Designing a minibinder against an HNH endonuclease

The starting design is a 66-residue minibinder that rests its first and third helices against an HNH endonuclease from Rhodospirillales, possibly one domain of that protein. All structures and outcomes here are computed predictions, not laboratory measurements.

Target sequence: MPVRTQPATLGPCPICGRPLIEGPSIDRHHWIPRSKGGSGWSTLHRICHKKIHSLFSEDTLAKEFSSAEALLAHPDIQTFVKWVRKQPPELIGRHAKPNRRRG

Starting binder: QENLKDVDDAIDYFFREAERYGSRRMARRIYERLARRLSPRDANFLRSMYLIYLDELEKAEREALQ

Predicted starting complex, target first:
């Protein structure tokens, strides 16, 4: 039997549509936070996940944006997606490297 | 530099240039220069991307320090 040693892409991100690639560029998003009894989650790009949490509290996400479709109806999410969909699928991950020289 | 009439182009330019230097000082300078040319709404969008970049840079520094 063949051994599955590496997963391929994980399919499209529900927010931006770019392929999800196993590694540091992806993250889990709980649609209803575990603190509120939720157990469902989706894999998103980390930059998408960070943007969502920059706009909305966990309470607001649970009450108003418990699905990707609800988020995609919001104009600030639409503006972000217009930009991020053109970016490499691994943007915000291994490519953010510190420079030891500081200003 | 390039024709940055669209906020999308400004954000793309920001990430491309900030990653070349990898420093908070240069990221701030790039951000401030771009933000002055944008509407308040577009500058706010750029600001959110700049802050996300700074957070990722800080995390990378922590991992390097162990």
């Amino acid at each position: 039997m063949p051994v599955r040693t590496q997963p391929a892409t994980l399919g499209p991100c529900p927010i931006c549509g770019r392929p999800l690639i196993e590694g540091p560029s992806i993250d889990r998003h709980h649609w209803i936070p575990r603190s509120k009894g939720g157990s469902g989650w989706s894999t998103l790009h980390r930059i998408c996940h960070k943007k969502i949490h920059s706009l909305f509290s966990e309470d607001t996400l649970a009450k108003e944006f418990s699905s990707a479709e609800a988020l995609l109806a919001h104009p600030d999410i639409q503006t972000f997606v217009k930009w991020v969909r053109k970016q490499p699928p691994e943007l915000i991950g291994r490519h953010a490297k510190p420079n030891r020289r500081r200003g | 530099q390039e024709n940055l009439k669209d906020v999308d182009d400004a954000i793309d330019y920001f990430f491309r240039e900030a990653e070349r230097y990898g420093s908070r000082r240069m990221a701030r300078r790039i951000y401030e220069r771009l933000a002055r040319r944008l509407s308040p709404r577009d500058a706010n969008f750029l600001r959110s991307m700049y802050l996300i970049y700074l957070d990722e840079l800080e995390k990378a520094e922590r991992e390097a320090l162990q």

From helix 1, binder D8, I11 and F15 gather around target W83, and D8 forms salt bridges with target K82 and K86. From helix 3, binder F45 and M49 lie against target K51, F80 and W83. Further along, binder D55 pairs with target K50 and binder E56 with both R46 and K50, while binder K59 sits near the same two positive charges. Each mutant is made from the running best, initially this design, and every substitution is in the binder.

1. Q: What happens with F45→V and M49→D, both in helix 3? A: The mutant is expected to be a weaker binder and is set aside. F45 and M49 cover target F80 and W83, whereas the mutant cannot be placed reliably. Valine offers less surface and aspartate brings charge to a hydrophobic patch, so either could be responsible.

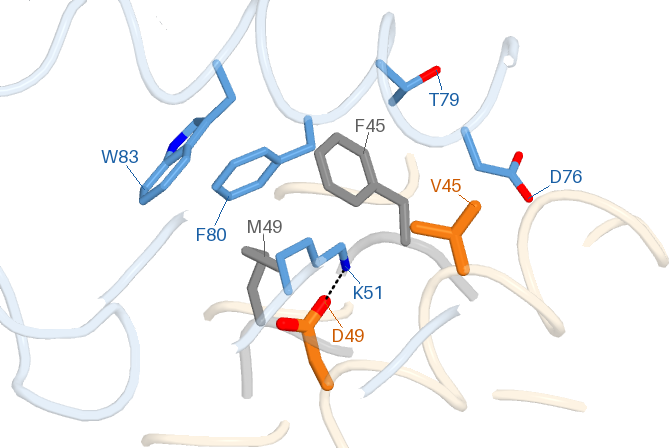
F45→V and M49→D, with old side chains in gray, new ones in orange, and target K51, D76, T79, F80 and W83 in blue. These views use one predicted model apiece and draw its polar contacts as dashes; the discussion ignores those that don't recur across predictions.

2. Q: How do E19→L in helix 1 and A60→G in helix 3 fare? A: Predicted affinity is about the same, so neither is kept. E19 only grazes target L91, while leucine rests on target H95, and binder M49 picks up target I47. Position 60 makes no lasting contact in either form. New contacts need not add up to a better design.

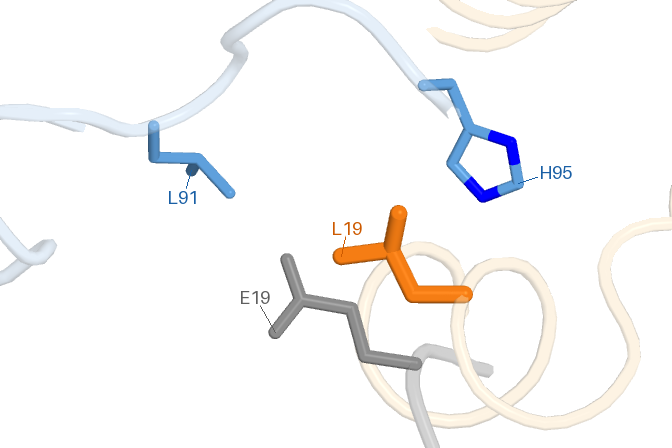
E19→L beside target L91 and H95.

3. Q: What if helix 1 takes D12→E and E19→H? A: The modelled interface deteriorates, and the starting design stays. Originally D12 just reaches target W83 and Q87, and E19 brushes target L91. The mutant has no dependable placement, and such faint original contacts do not explain the loss.

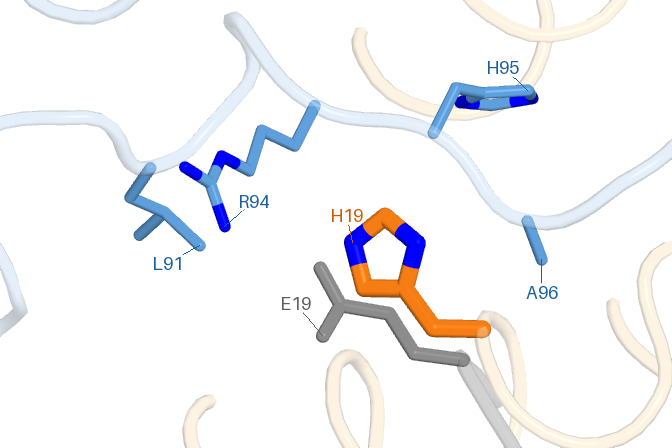
E19→H with target L91, R94, H95 and A96.

4. Q: What follows from M49→Q and L57→V in helix 3? A: Predicted affinity decreases sharply, and both are dropped. M49 sits against target K51, F80 and W83, while L57 has no regular partner on the target; the mutant's contacts are uncertain. A polar amide probably suits that aromatic patch poorly, although valine, a poor helix former, may also contribute.

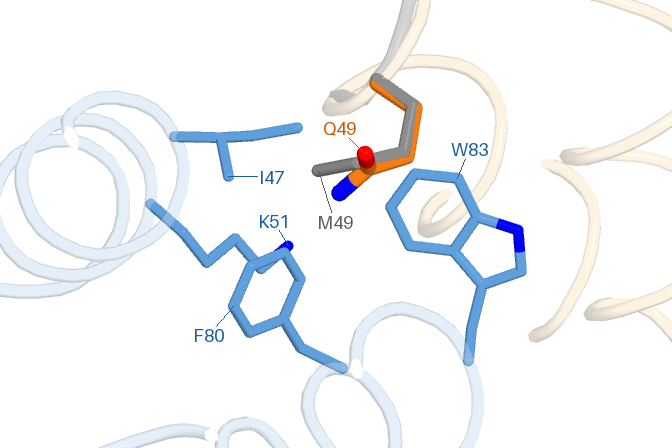
M49→Q, overlaid on the earlier design's pose, with target I47, K51, F80 and W83.

5. Q: How does the design respond to I11→L in helix 1 and K59→E in helix 3? A: The pair is predicted to strengthen binding, and this mutant becomes the running best. Leucine leans on target W83 as isoleucine does. Glutamate removes a positive charge near target R46 and K50, though it only skims R46 here, and binder M49 gains contact with target I47. Reduced repulsion and leucine's better fit to a helix are both plausible causes.

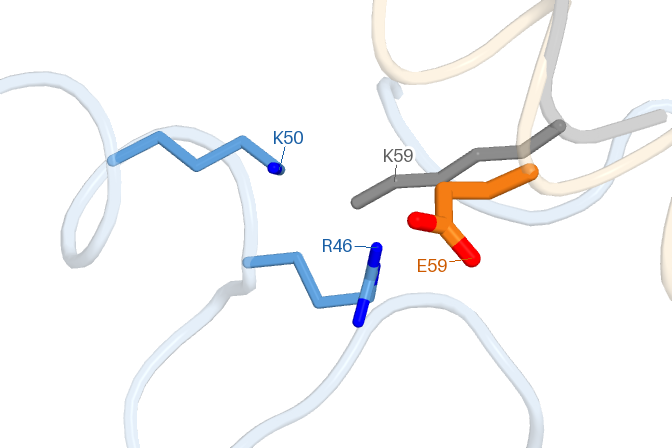
K59→E beside target R46 and K50.

6. Q: What do G22→E in a loop and F45→H in helix 3 do? A: The modelled interface improves, and both are carried forward. F45 lies against target K51, T79 and F80; histidine keeps the last two contacts and hydrogen-bonds to K51. A polar ring may suit this border between aromatic and charged surface. Position 22 goes from no lasting contact to a faint one with target K97. Elsewhere, binder R41 gains a salt bridge with target D76 and a hydrogen bond to T79, and binder D8 pairs again with target K82. Neither substitution can take sole credit.

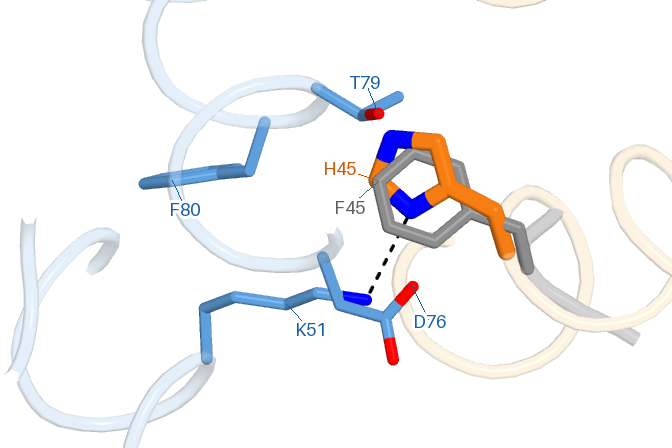
F45→H among target K51, D76, T79 and F80.

7. Q: What comes of V7→I and E19→Y in helix 1? A: Predicted affinity increases, making this the running best. Tyrosine settles against target L91, where glutamate has no steady partner, while position 7 loses its light touch on target T79. Binder H45 now also rests on target K51, and binder E56 trades packing against target K50 for a hydrogen bond to the backbone of target R94. The tyrosine ring may extend the hydrophobic interface, but its effect is not separated from that of V7→I.

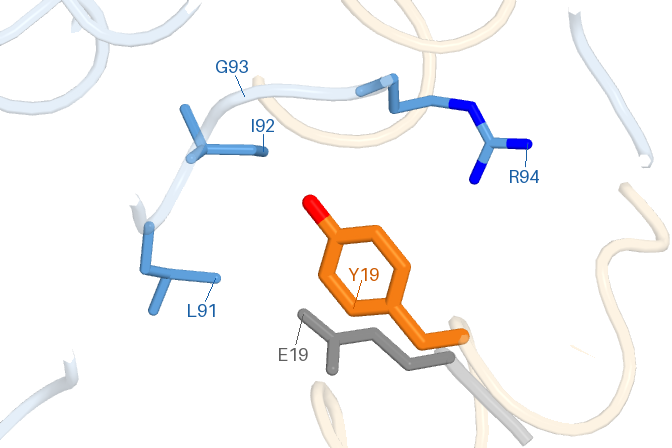
E19→Y with target L91, I92, G93 and R94.

8. Q: What is the effect of L11→W in helix 1 with E61→K in helix 3? A: This is expected to be a much weaker binder, and it is discarded. Leucine touches target W83, whereas tryptophan also reaches T79 and F80. Binder H45 shifts its packing from target K51 and F80 to D76, and binder D8 switches from target K82 to K86. The bulky ring seems to displace its neighbours. Position 61 stays off the target, though its charge reversal could matter too.

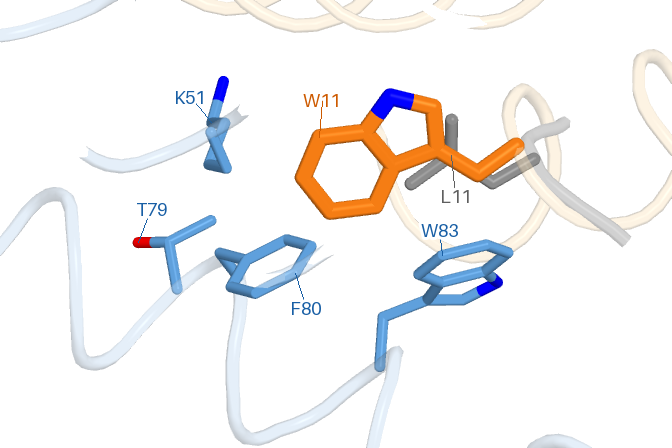
L11→W among target K51, T79, F80 and W83.

9. Q: How about Y19→E in helix 1 and E56→K in helix 3? A: The modelled interface deteriorates badly, so the running best stands. There, Y19 covers target L91, while E56 pairs with target R46, lies against I92 and R94, and bonds to the R94 backbone. No trustworthy arrangement emerges for the mutant. Lysine near two arginines is a likely cause, perhaps compounded by losing the ring.

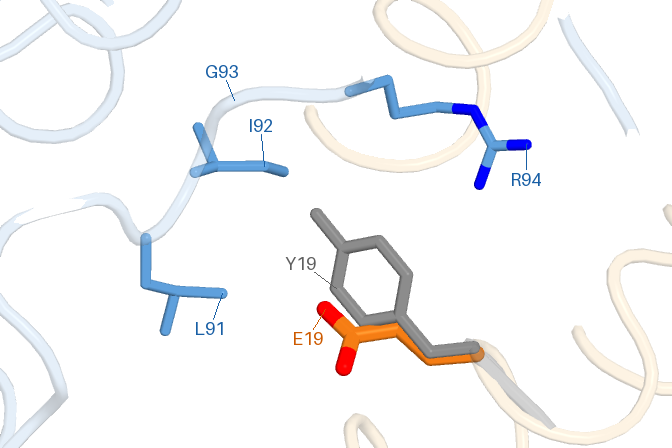
Y19→E, superimposed on the earlier design's pose, with target L91, I92, G93 and R94.

10. Q: Where do D8→F and Y19→A in helix 1 lead? A: They are predicted to weaken binding greatly and are not retained. D8 pairs with target K82 and rests on W83, and Y19 meets target L91; how the mutant sits is unclear. Phenylalanine cannot form the salt bridge and alanine has little reach, so both may cost something.

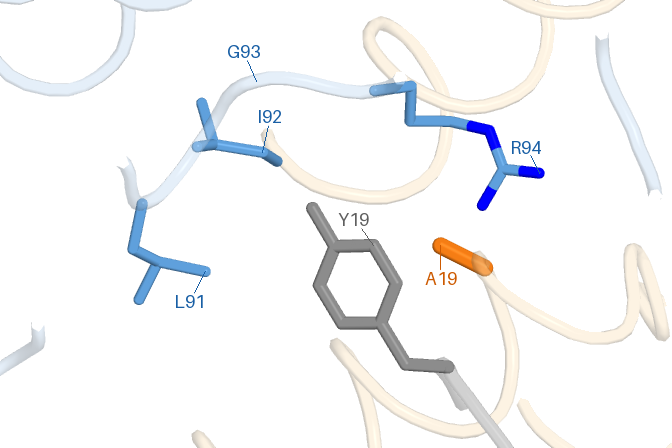
Y19→A, placed on the earlier design's pose, with target L91, I92, G93 and R94.

11. Q: What if E22→G and E59→K restore two starting residues? A: Predicted affinity hardly moves, and the running best is unchanged. In that design, loop residue E22 now pairs with target R101, and E59 with target R46 and K50. Glycine loses its contact, and lysine lies against R46 despite their like charges. These salt bridges appear dispensable, which hints that I11→L and F45→H may matter more in mutants 5 and 6.

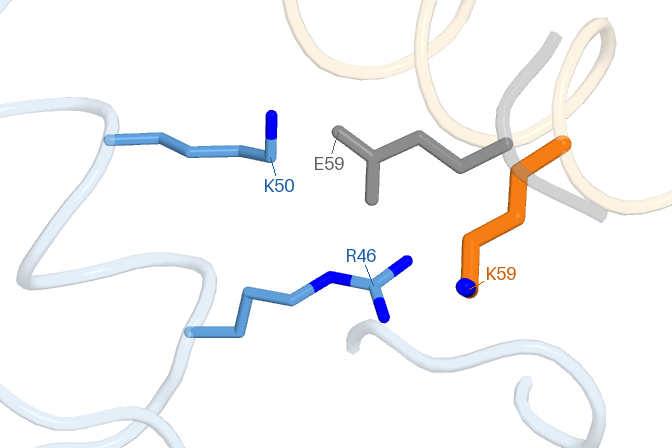
E59→K beside target R46 and K50.

12. Q: How do Y19→H in helix 1 and E63→K in helix 3 compare? A: The mutant is expected to bind about as well and is not adopted. Histidine rests on target H95 in place of tyrosine's contact with L91, and position 63 loses a glancing contact with H95. Binder E56's hydrogen bond and binder E59's salt bridges also disappear. Another ring seems acceptable at 19, which casts some suspicion on D12→E in mutant 3.

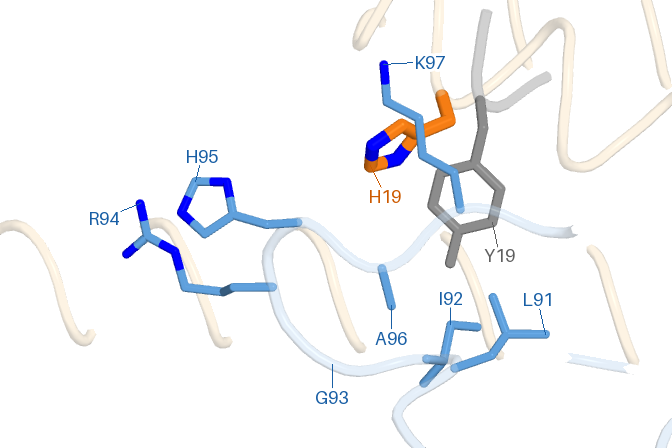
Y19→H along the target stretch from L91 to K97.

13. Q: What results from D8→K in helix 1 and E63→M in helix 3? A: Predicted affinity decreases steeply, and the mutant is rejected. D8 engages target K82 and W83, whereas E63 scarcely reaches target H95; the mutant finds no reliable position. Since 63 tolerates lysine, the likelier cause is a positive charge at 8 facing target K82.

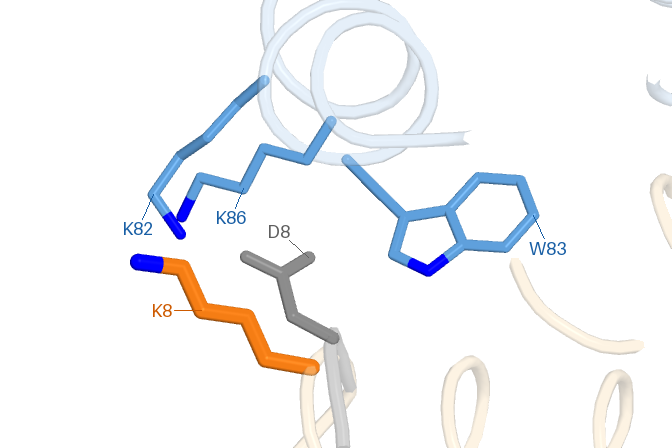
D8→K, overlaid on the earlier design's pose, with target K82, W83 and K86.

14. Q: What happens when E22→Q and E63→Q turn two acids into amides? A: The modelled interface is about as good, and neither is kept. Position 22 exchanges its salt bridge with target R101 for a hydrogen bond to R94, and 63 leaves target H95. Binder Y19 gains a hydrogen bond to the backbone of target G93, while binder E59 loses its salt bridges. Neither replaced charge seems essential.

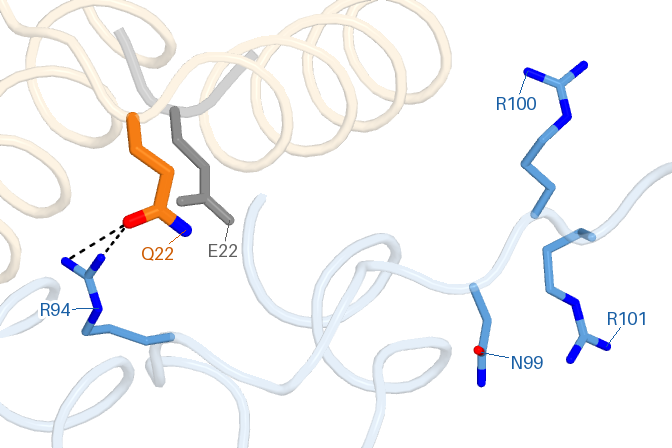
E22→Q with target R94, N99, R100 and R101.

15. Q: And D12→S in helix 1 with E61→A in helix 3? A: Predicted binding holds roughly level, leaving the running best in place. D12 hydrogen-bonds to target W83 and Q87, and serine keeps only the bond to W83. Position 61 has no steady contact either way. A small polar group appears sufficient at 12.

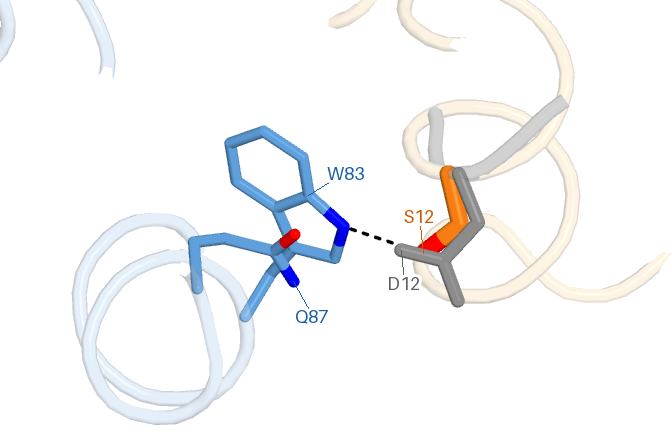
D12→S beside target W83 and Q87.

16. Q: What do the helix 3 neighbours I52→L and Y53→E bring? A: A far weaker binder is expected, and both are left behind. I52 lies along target K50 and K51, and Y53 lightly touches target I92; the mutant's placement is unresolved. Leucine's different branching may fit the lysine stems poorly, or losing tyrosine may disturb the binder's own packing. The contacts cannot decide between these.

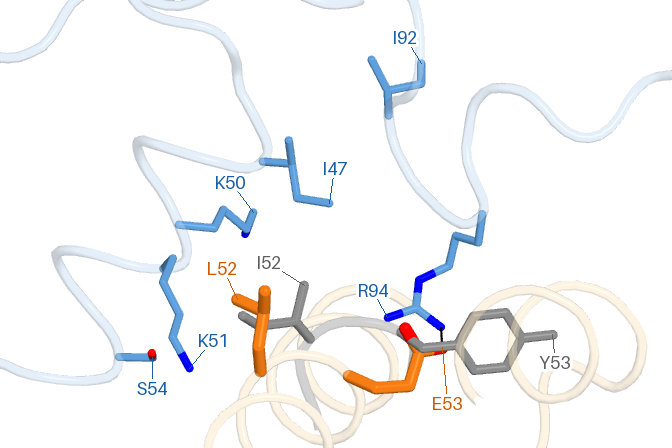
I52→L and Y53→E with target I47, K50, K51, S54, I92 and R94.

17. Q: How do E59→I and A60→R in helix 3 turn out? A: Predicted affinity is essentially unchanged, so the running best remains. Isoleucine gives up the salt bridges with target R46 and K50 and merely brushes R46 and R94. Arginine rests on target R94, as alanine does. This end of the helix again looks permissive.

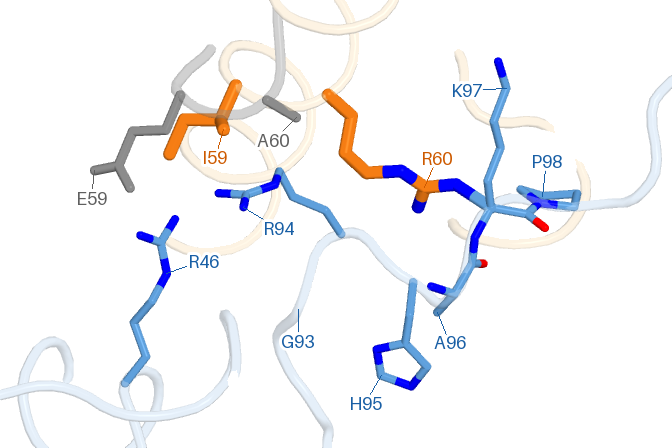
E59→I and A60→R with target R46 and the stretch from G93 to P98.

The best design overall is mutant 7, which carries V7→I, I11→L, E19→Y, G22→E, F45→H and K59→E. It is expected to be a much stronger binder than the starting design, and its interface is modelled with confidence.

Final binder: QENLKDIDDALDYFFREAYRYESRRMARRIYERLARRLSPRDANHLRSMYLIYLDELEEAEREALQ

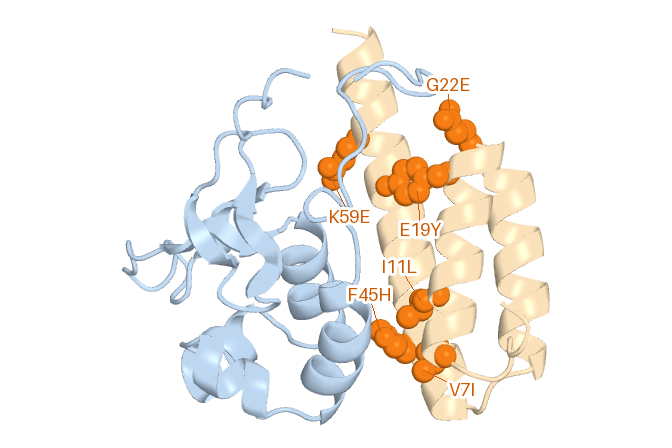
The final complex, with the target in pale blue, the binder in pale orange, and side chains that differ from the start as orange spheres.

The predictions favor a hydrophobic centre, with binder L11, F15 and M49 around target W83 and binder I52 along target K50 and K51. At its border they favor histidine at binder position 45, and accept a small polar residue at 12 and tyrosine or histidine at 19. They also favor acids at binder positions 8 and 56, facing target K82 and R46, while positions 22, 59, 60 and 63 tolerate varied side chains.

They argue against lysine at 8 or 56, a polar residue at 49, tryptophan at 11, and the pairs D8→F with Y19→A and I52→L with Y53→E. Because every mutant carries two substitutions, each preference at a single position remains an inference.